# Mutational analysis of a minibinder against a Pedobacter NlpE C-terminal OB domain-containing protein

The target was an NlpE C-terminal OB domain-containing protein from Pedobacter.

Target sequence: MNTYKKLFIAFFATIFLLYSCSDEKKVDEKSKPTIIKGLYSFGPEIKSFTDCIENKEYWVADSAKTLELAYNNLGFEKPYTPVYIEAECHFVKSDTSINADYDSTMVVTKLIKISKEIPEGPCSQ

Starting binder sequence: SLDAMIARLEAEYEQVKYEYKNNPNSSKLWTDLVYLRPLLRYVRRKRRRSGGGGEEDEAEAAAILA

In silico complex, binder last:
């Protein structure tokens, strides 16, 4: 009987349990579309979203440029002026080569609402 | 300079953050924080790229901050 292999399996099982305490993989739980509400900020080099509930900041991936066009049509004088949005999206771990400043990226799949009027108190209603 | 702009924005961010902690129901203060965050990231990126001091980068950032 090969005692060496039993120790190997037990060692791997122990390491696996330690990895179970990591929450990194839970960030990718949003494989299906999710509707989220928050403030979108757009300007040179930075595309940012802050959610109403957790006050968490995300990089915005908007490959169809739907948010960018809608934001520009609002005609703000200053970039990064926050606007209220509701969008379908999912979340992924940020690509550090592009947006190293952000841990998570909001991948926008559909813009539902964009408004200059920000609801009172972190996104009331 | 970009360093001076960053220091000014950081001071403003910390002041608004302090005020928000004392008044967490304020939507204005929350919105101000949401504005300042990407603005700070932008100017910090500009500094990293220019090595801390290109005139053209400073003028671009100054125009956005104005």
């Amino acid at each position: 009987m090969n005692t060496y292999k039993k120790l190997f399996i037990a060692f791997f099982a122990t390491i696996f349990l330690l990895y179970s305490c990591s929450d990194e993989k839970k960030v990718d739980e949003k494989s299906k579309p999710t509707i989220i509400k928050g403030l979108y900020s757009f300007g040179p080099e930075i595309k940012s979203f802050t959610d109403c509930i957790e006050n968490k900041e995300y990089w915005v991936a908007d490959s169809a440029k739907t948010l960018e066009l809608a934001y520009n049509n609002l005609g703000f004088e200053k970039p990064y002026t926050p606007v209220y949005i509701e969008a379908e999206c999912h979340f992924v771990k940020s690509d550090t080569s592009i947006n190293a400043d952000y841990d998570s990226t909001m991948v926008v799949t559909k813009l539902i609402k964009i408004s200059k009027e920000i609801p009172e108190g972190p996104c009331s209603q | 300079s970009l360093d001076a702009m960053i220091a000014r924005l950081e001071a403003e961010y910390e002041q608004v953050k302090y005020e928000y902690k004392n008044n967490p129901n304020s939507s204005k203060l929350w919105t101000d924080l949401v504005y300042l965050r990407p603005l700070l990231r932008y100017v910090r990126r500009k500094r990293r790229r220019s090595g801390g001091g290109g005139e053209e980068d400073e003028a671009e950032a100054a125009a956005i901050l104005a």

All structures and outcomes described here are computed predictions that have not been verified by measurement.

## R41K

Swapping in R41K gave a stronger predicted binder than the starting design. In the binder's second helix, Arg41 had formed a salt bridge with target Glu57, touched Ile46, and hydrogen-bonded to Tyr102 and the Asp101 backbone. Lysine kept the salt bridge and lay against Asp101 and Tyr102 without those hydrogen bonds, while binder Arg45 exchanged a bond to the target's Ile98 backbone for one to Asn99. These contacts did not clearly explain the gain. The variant became the baseline, the design against which the next was compared.

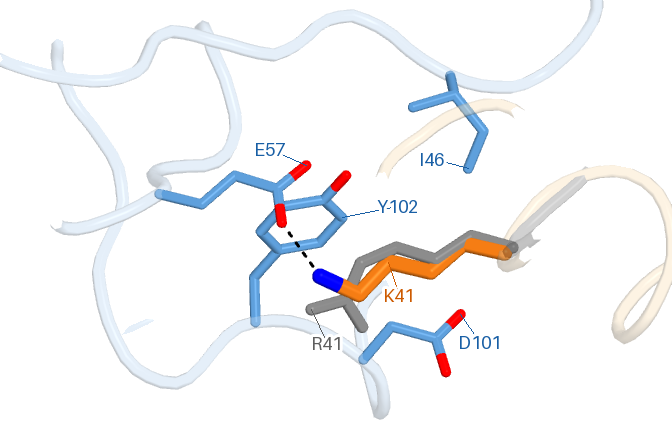
R41K beside target Ile46, Glu57, Asp101 and Tyr102, with the old side chain in gray, the new one in orange and target residues in blue. Only one of the repeated predictions is pictured each time, with dashes for its possible hydrogen bonds; the text follows the consensus of the predictions, so the two can differ.

## W30F and Y42H

The modeled complex suggested that W30F with Y42H tightened binding relative to the baseline. Both positions lay in the second helix. Phe30 gave up tryptophan's hydrogen bond to target Asn55 but kept the contacts with Leu39, Cys52, Asn55, Pro122 and Cys123 and added Thr50, so a smaller aromatic ring appeared sufficient for this largely nonpolar patch. His42 rested against target Pro44, Glu45 and Tyr80, as tyrosine had, and gained a hydrogen bond to Tyr80. Neither mutation could be credited alone, and both were carried forward.

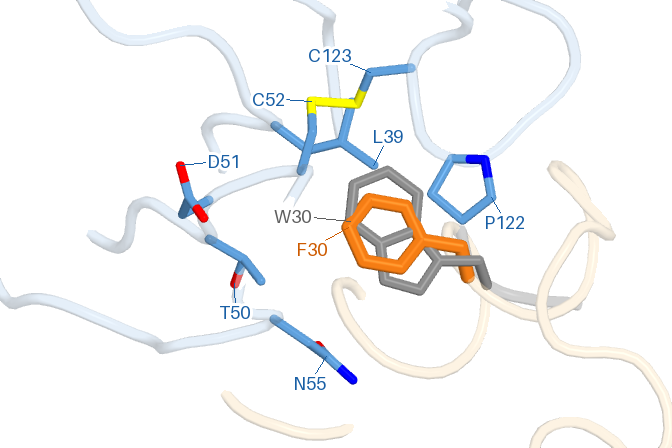
W30F among target Leu39, Thr50, Cys52, Asn55, Pro122 and Cys123.

## R37K and P38F

Relative to the baseline, R37K with P38F greatly weakened the predicted association. Lys37 formed a salt bridge with target Glu57 but lacked arginine's hydrogen bond to Asn55. Pro38 had touched target Ile46 and Tyr80, whereas the much larger phenylalanine reached Ser41 and Ser48 as well as Tyr80. Binder Tyr20, Asn25 and Ser27 also lost contacts with the target's C-terminal loop. The ring may have crowded the site and shifted the helix, although the mutations were not separated. The baseline was retained.

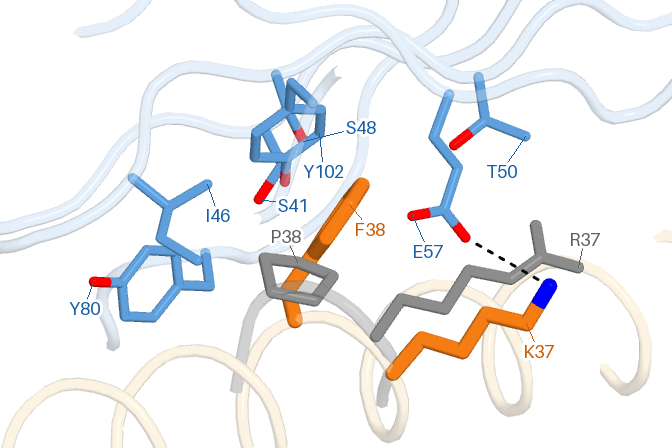
P38F and R37K near target Ser41, Ile46, Ser48, Glu57 and Tyr80.

## Y20L and F30I

With Y20L and F30I, the modeled association deteriorated. Tyr20, in the binder's first helix, had lain against target Pro122, and leucine made no lasting contact. Ile30 only grazed target Leu39, Gly121 and Pro122, leaving most of the phenylalanine's patch uncovered. Binder Ser27 and Arg37 also lost hydrogen bonds. Aromatic rings stack well against proline, and removing both probably loosened this end of the interface. Neither mutation was kept.

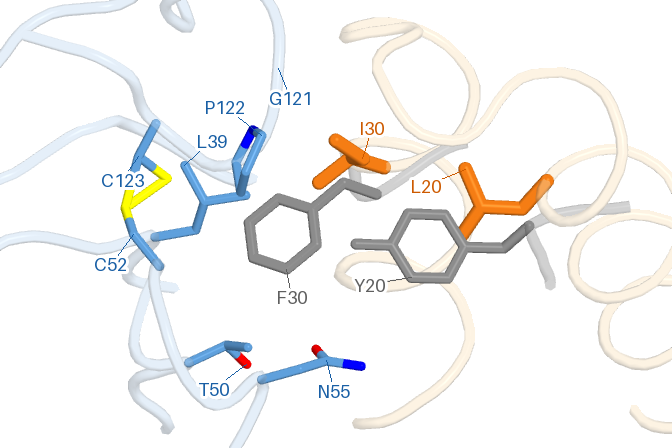
F30I and Y20L near target Leu39, Cys52, Gly121 and Pro122.

## D3S, P38A and L65V

When D3S, P38A and L65V were present, the binder's predicted hold on the target tightened. Positions 3 and 65, in the first and third helices, had no stable target contact before or after. Ala38 lost proline's contact with target Ile46 but stayed against Tyr80, which binder Leu39 and Ile64 now also touched. Binder Tyr35 reached target Thr81. Alanine suits a helix better than proline and may have let this one settle against the target, but its contribution was not isolated. All three mutations entered the baseline.

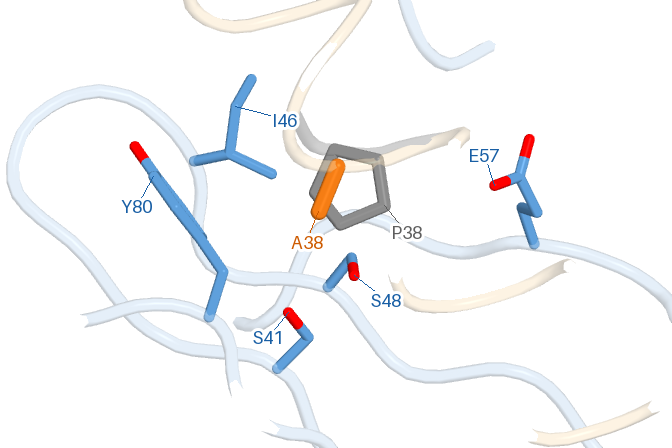
P38A beside target Ser41, Ile46, Ser48 and Tyr80.

## F30I and Y35F

Predicted affinity following F30I and Y35F was lower. Phe35 preserved tyrosine's contacts with target Tyr80, Thr81 and Pro82. Ile30, by contrast, touched only Leu39 and Cys52 on the target and no longer reached Thr50, Asn55, Pro122 or Cys123. Together with the earlier F30I variant, this suggested that a short, branched side chain could not cover the surface that the ring did. The baseline stood.

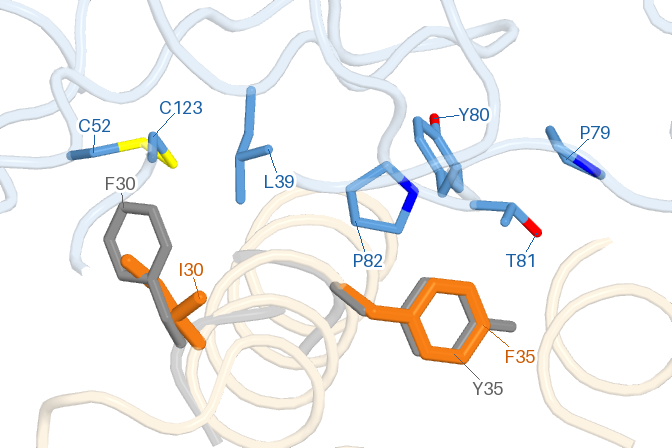
F30I and Y35F with target Leu39, Cys52, Tyr80, Thr81 and Pro82.

## K41F and R48K

Introducing K41F and R48K left predicted binding about level with the baseline. Phe41 kept lysine's contacts with target Ile46, Asp101 and Tyr102 but could not form the salt bridge to Glu57. Binder Lys48 did not maintain arginine's salt bridge to target Asp101. New interactions elsewhere, including a salt bridge from binder Arg45 to target Glu45, may have compensated. The mutations were not adopted.

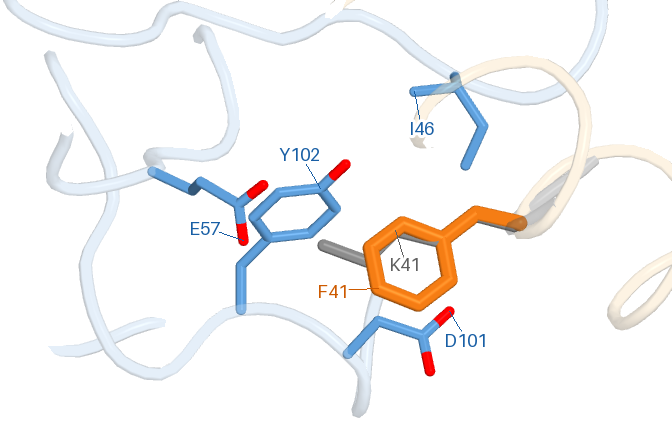
K41F beside target Ile46, Glu57, Asp101 and Tyr102.

## A38I, L39M and H42W

The model indicated that A38I, L39M and H42W together loosened binding severely. Ile38 extended beyond alanine's contact with target Tyr80 to Ile46 and Ser48, while Met39 touched Tyr80 as leucine had. Trp42 hydrogen-bonded to target Glu45 instead of Tyr80 and lost Pro44, and binder Lys46 lost its salt bridge to Glu45. Added bulk at positions 38 and 42 plausibly disturbed the fit of the helix, though the share of each was unknown. The variant was discarded.

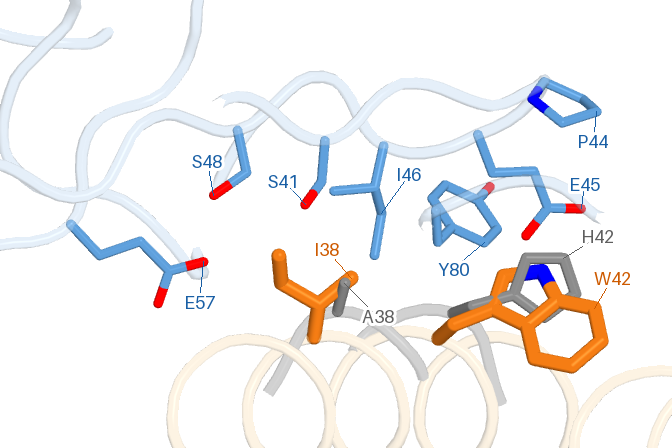
H42W and A38I near target Pro44, Glu45, Ile46, Ser48 and Tyr80.

## K41R, H42Y and A66Q

Compared with the baseline, K41R, H42Y and A66Q did not appreciably alter the predicted association. The first two restored starting residues. Arg41 kept the salt bridge to target Glu57 and bonded to the Asp101 backbone, while Tyr42 kept histidine's neighbors without its hydrogen bond to Tyr80. At the binder's C terminus, Gln66 lay against target Lys78 in place of a backbone hydrogen bond. The earlier advantage of Lys41 may therefore have depended on its surroundings, or been offset here. The baseline was unchanged.

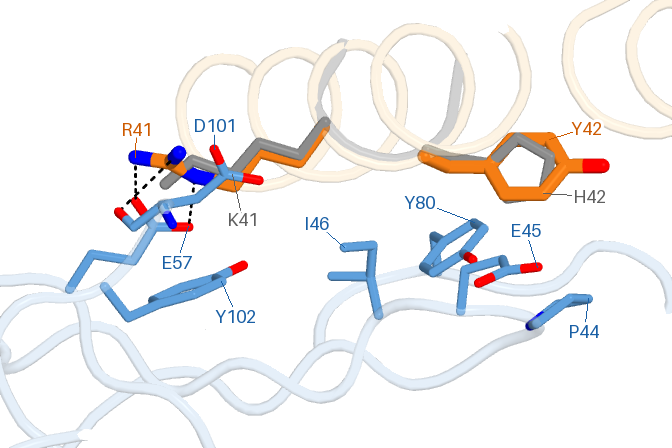
K41R and H42Y with target Pro44, Glu45, Glu57, Tyr80, Asp101 and Tyr102.

## S27N

With S27N, the modeled association seemed to hold steady. Near the start of the binder's second helix, Ser27 had touched target Glu120 and hydrogen-bonded to the Pro119 backbone. The asparagine amide added bonds to the backbones of Ile118 and Gly121, but binder Phe30 lost target Cys123 and binder Thr31 lost target Ile118. The polar gains may have been canceled by this lost packing, and serine was retained.

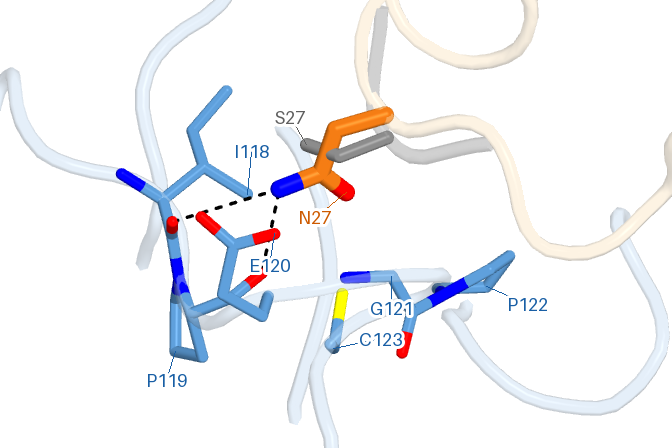
S27N along target Ile118, Pro119, Glu120 and Gly121.

## A38I and R45Q

Once A38I and R45Q were in place, the binder's predicted grip loosened. Ile38 again reached target Ile46 and Ser48, and binder Leu39, Lys41 and His42 each lost some packing. Binder Arg45 had formed a salt bridge with target Asp101, hydrogen-bonded to Asn99 and the Glu45 backbone, and rested against Ile46. The shorter, neutral glutamine only brushed these residues. Either crowding at position 38 or the loss of this polar network could have accounted for the decline. Neither mutation was carried forward.

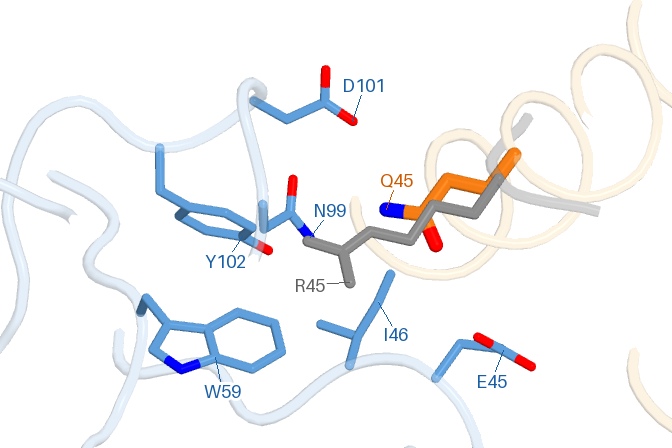
R45Q near target Glu45, Ile46, Asn99 and Asp101.

## S27R and F30H

Computed affinity after S27R and F30H was far lower, and the binder adopted a different pose. Arg27 lay against target Leu39, having lost serine's contacts with Pro119 and Glu120. His30 touched and hydrogen-bonded to target Thr50 but abandoned the rest of phenylalanine's patch. A polar ring was probably a poor match for that surface, and the long arginine may not have fitted beside the loop. The change of pose made it difficult to assign a cause. The baseline was kept.

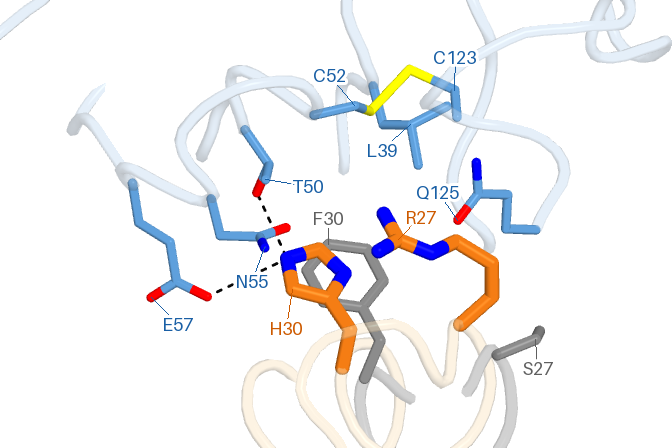
F30H and S27R near target Leu39, Thr50, Cys52 and Asn55, with the old binder laid onto the new pose.

## N25H, L33A and K46M

Substituting N25H, L33A and K46M produced a binder predicted to bind much like the baseline. In the loop before the binder's second helix, His25 only skimmed target Gly121 and Pro122, where asparagine had rested against Gly121. Ala33 lost leucine's marginal contact with target Asn55, and Met46 lost lysine's salt bridge to target Glu45. These interactions appeared to contribute little, but the variant offered no gain and was set aside.

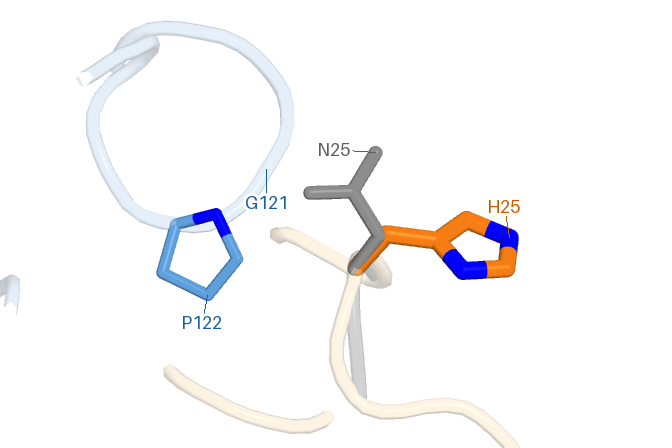
N25H beside target Gly121 and Pro122.

## N25L and A38M

In the modeled complex, N25L with A38M loosened binding greatly. Leu25 lost asparagine's contact with target Gly121, and Met38 extended to target Ser41 and Ser48 while still touching Tyr80. Binder Leu39 lost target Tyr80, and binder Arg45 lost its bond to the target's Glu45 backbone. Because a weakened contact at position 25 had been tolerated in the preceding variant, bulk at position 38 was the likelier cause. Both mutations were dropped.

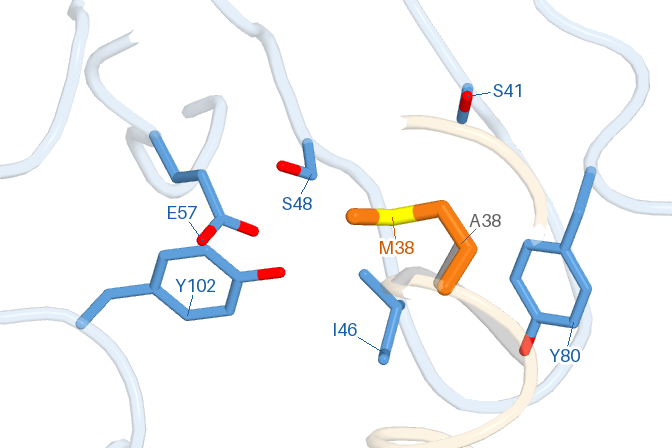
A38M near target Ser41, Ile46, Ser48 and Tyr80.

## K41M

Relative to the baseline, K41M left the predicted association essentially as it was. Methionine, similar to lysine in length but uncharged, stayed against target Ile46 and Asp101 while losing Tyr102 and the salt bridge to Glu57. This single mutation indicated that the charge at binder position 41 was dispensable, in agreement with the K41F variant. Lysine remained in the baseline.

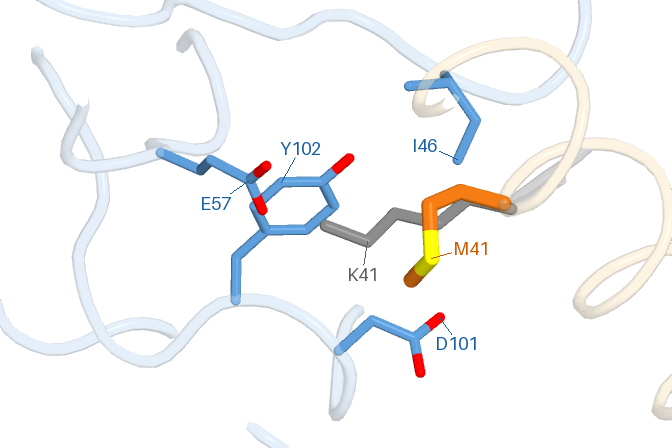
K41M beside target Ile46, Glu57, Asp101 and Tyr102.

## S27V, A38S and A66P

With S27V, A38S and A66P, the computed association appeared to be maintained. Val27 lay against target Ile118 and Glu120 without serine's hydrogen bond to the Pro119 backbone, and Pro66 made only a faint contact with target Lys78. Ser38 stayed against target Tyr80 and hydrogen-bonded to Ser41 without reaching Ser48. Position 38 thus seemed to accept a polar side chain if it was small. The baseline was not replaced.

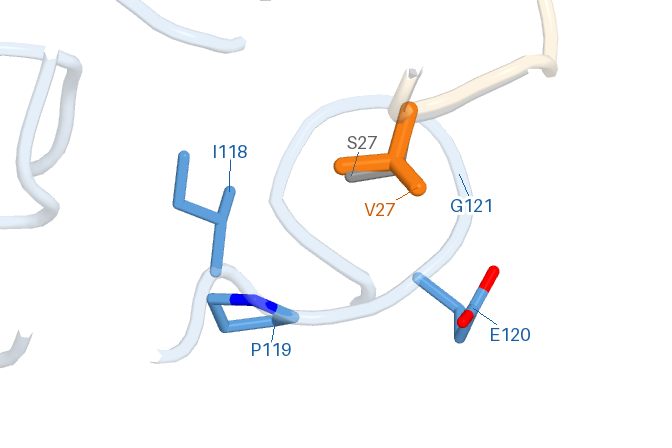
S27V beside target Ile118, Pro119, Glu120 and Gly121.

## A38E, R45Q and K46L

When the binder carried A38E, R45Q and K46L, its predicted hold slackened. Glu38 touched target Ile46 and Tyr80 and hydrogen-bonded to Ser48 and Tyr102, but it brought bulk and a negative charge near an already acidic surface. Gln45 again failed to reproduce arginine's polar network, and Leu46 lost the salt bridge to target Glu45. Binder Arg48 also lost its bridge to target Asp101. The new hydrogen bonds apparently could not offset the combined changes, and the variant was rejected.

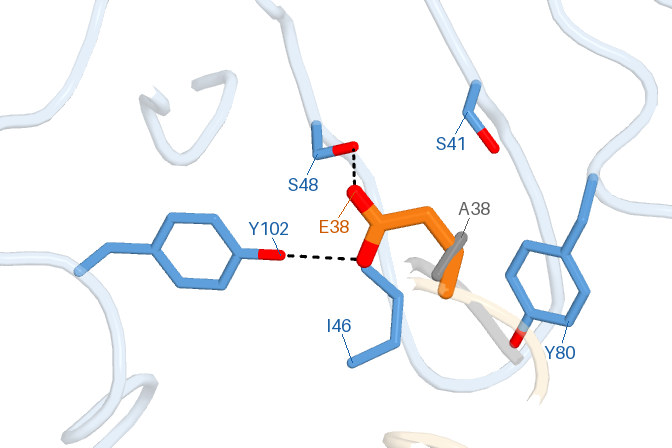
A38E near target Ile46, Ser48, Tyr80 and Tyr102.

## R49A

Predicted affinity following R49A was about unchanged. Arg49, near the end of the binder's second helix, had formed a salt bridge with target Glu45, whereas alanine made no persistent contact. The bridge was probably expendable because it was peripheral and binder Lys46 paired with the same glutamate. The baseline was retained.

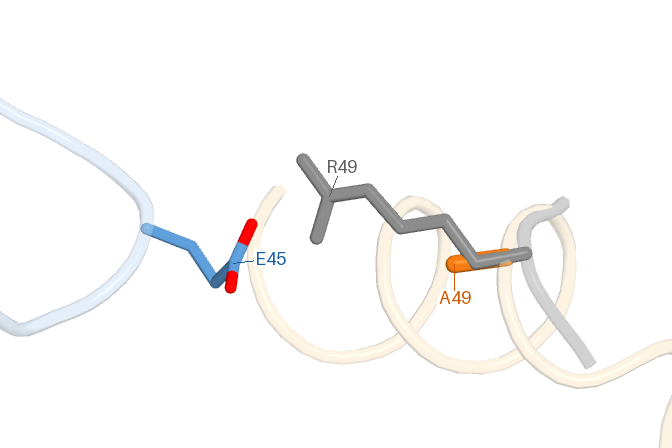
R49A beside target Glu45.

## Final design

The best design carried D3S, W30F, P38A, R41K, Y42H and L65V. It was predicted to bind far better than the starting design, and its interface was modeled with confidence.

Final binder sequence: SLSAMIARLEAEYEQVKYEYKNNPNSSKLFTDLVYLRALLKHVRRKRRRSGGGGEEDEAEAAAIVA

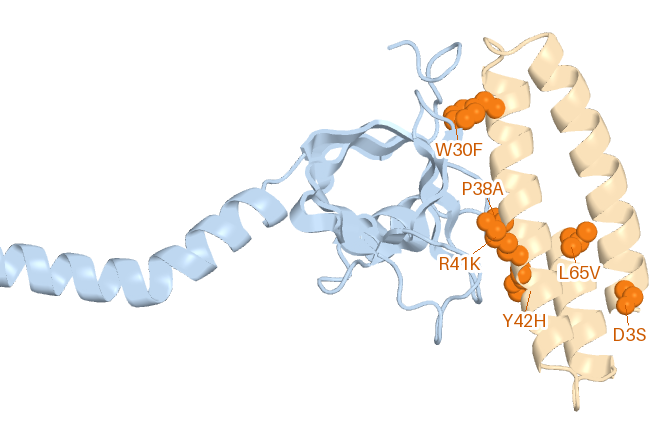
The whole final complex, with the target in pale blue, the binder in pale orange and the side chains that differ from the start as orange spheres.

## Interface preferences of the target

The predictions favored a binder whose second helix carried the interface. Position 30 was best served by phenylalanine, covering the target patch around Leu39, Cys52 and Pro122. Position 38, facing target Tyr80, called for a small residue such as alanine or serine. Between them, binder Thr31, Val34 and Tyr35 packed around target Pro82, although Thr31 and Val34 were never varied. Histidine or tyrosine suited position 42 beside target Pro44, Glu45 and Tyr80. Arginine appeared preferable at position 45, where it linked target Glu45, Asn99 and Asp101, though it was only replaced together with position 38.

Other sites were more permissive. Position 41 accepted long or aromatic side chains against target Ile46, with or without charge, and position 27 accepted serine, asparagine or valine. The salt bridges from binder positions 46, 48 and 49 could each be lost without a clear predicted cost.

The predictions argued against isoleucine or histidine at position 30, and against phenylalanine, isoleucine, methionine or glutamate at position 38. These substitutions were always made alongside others, but every variant containing one was predicted to bind more weakly, even when it made new contacts.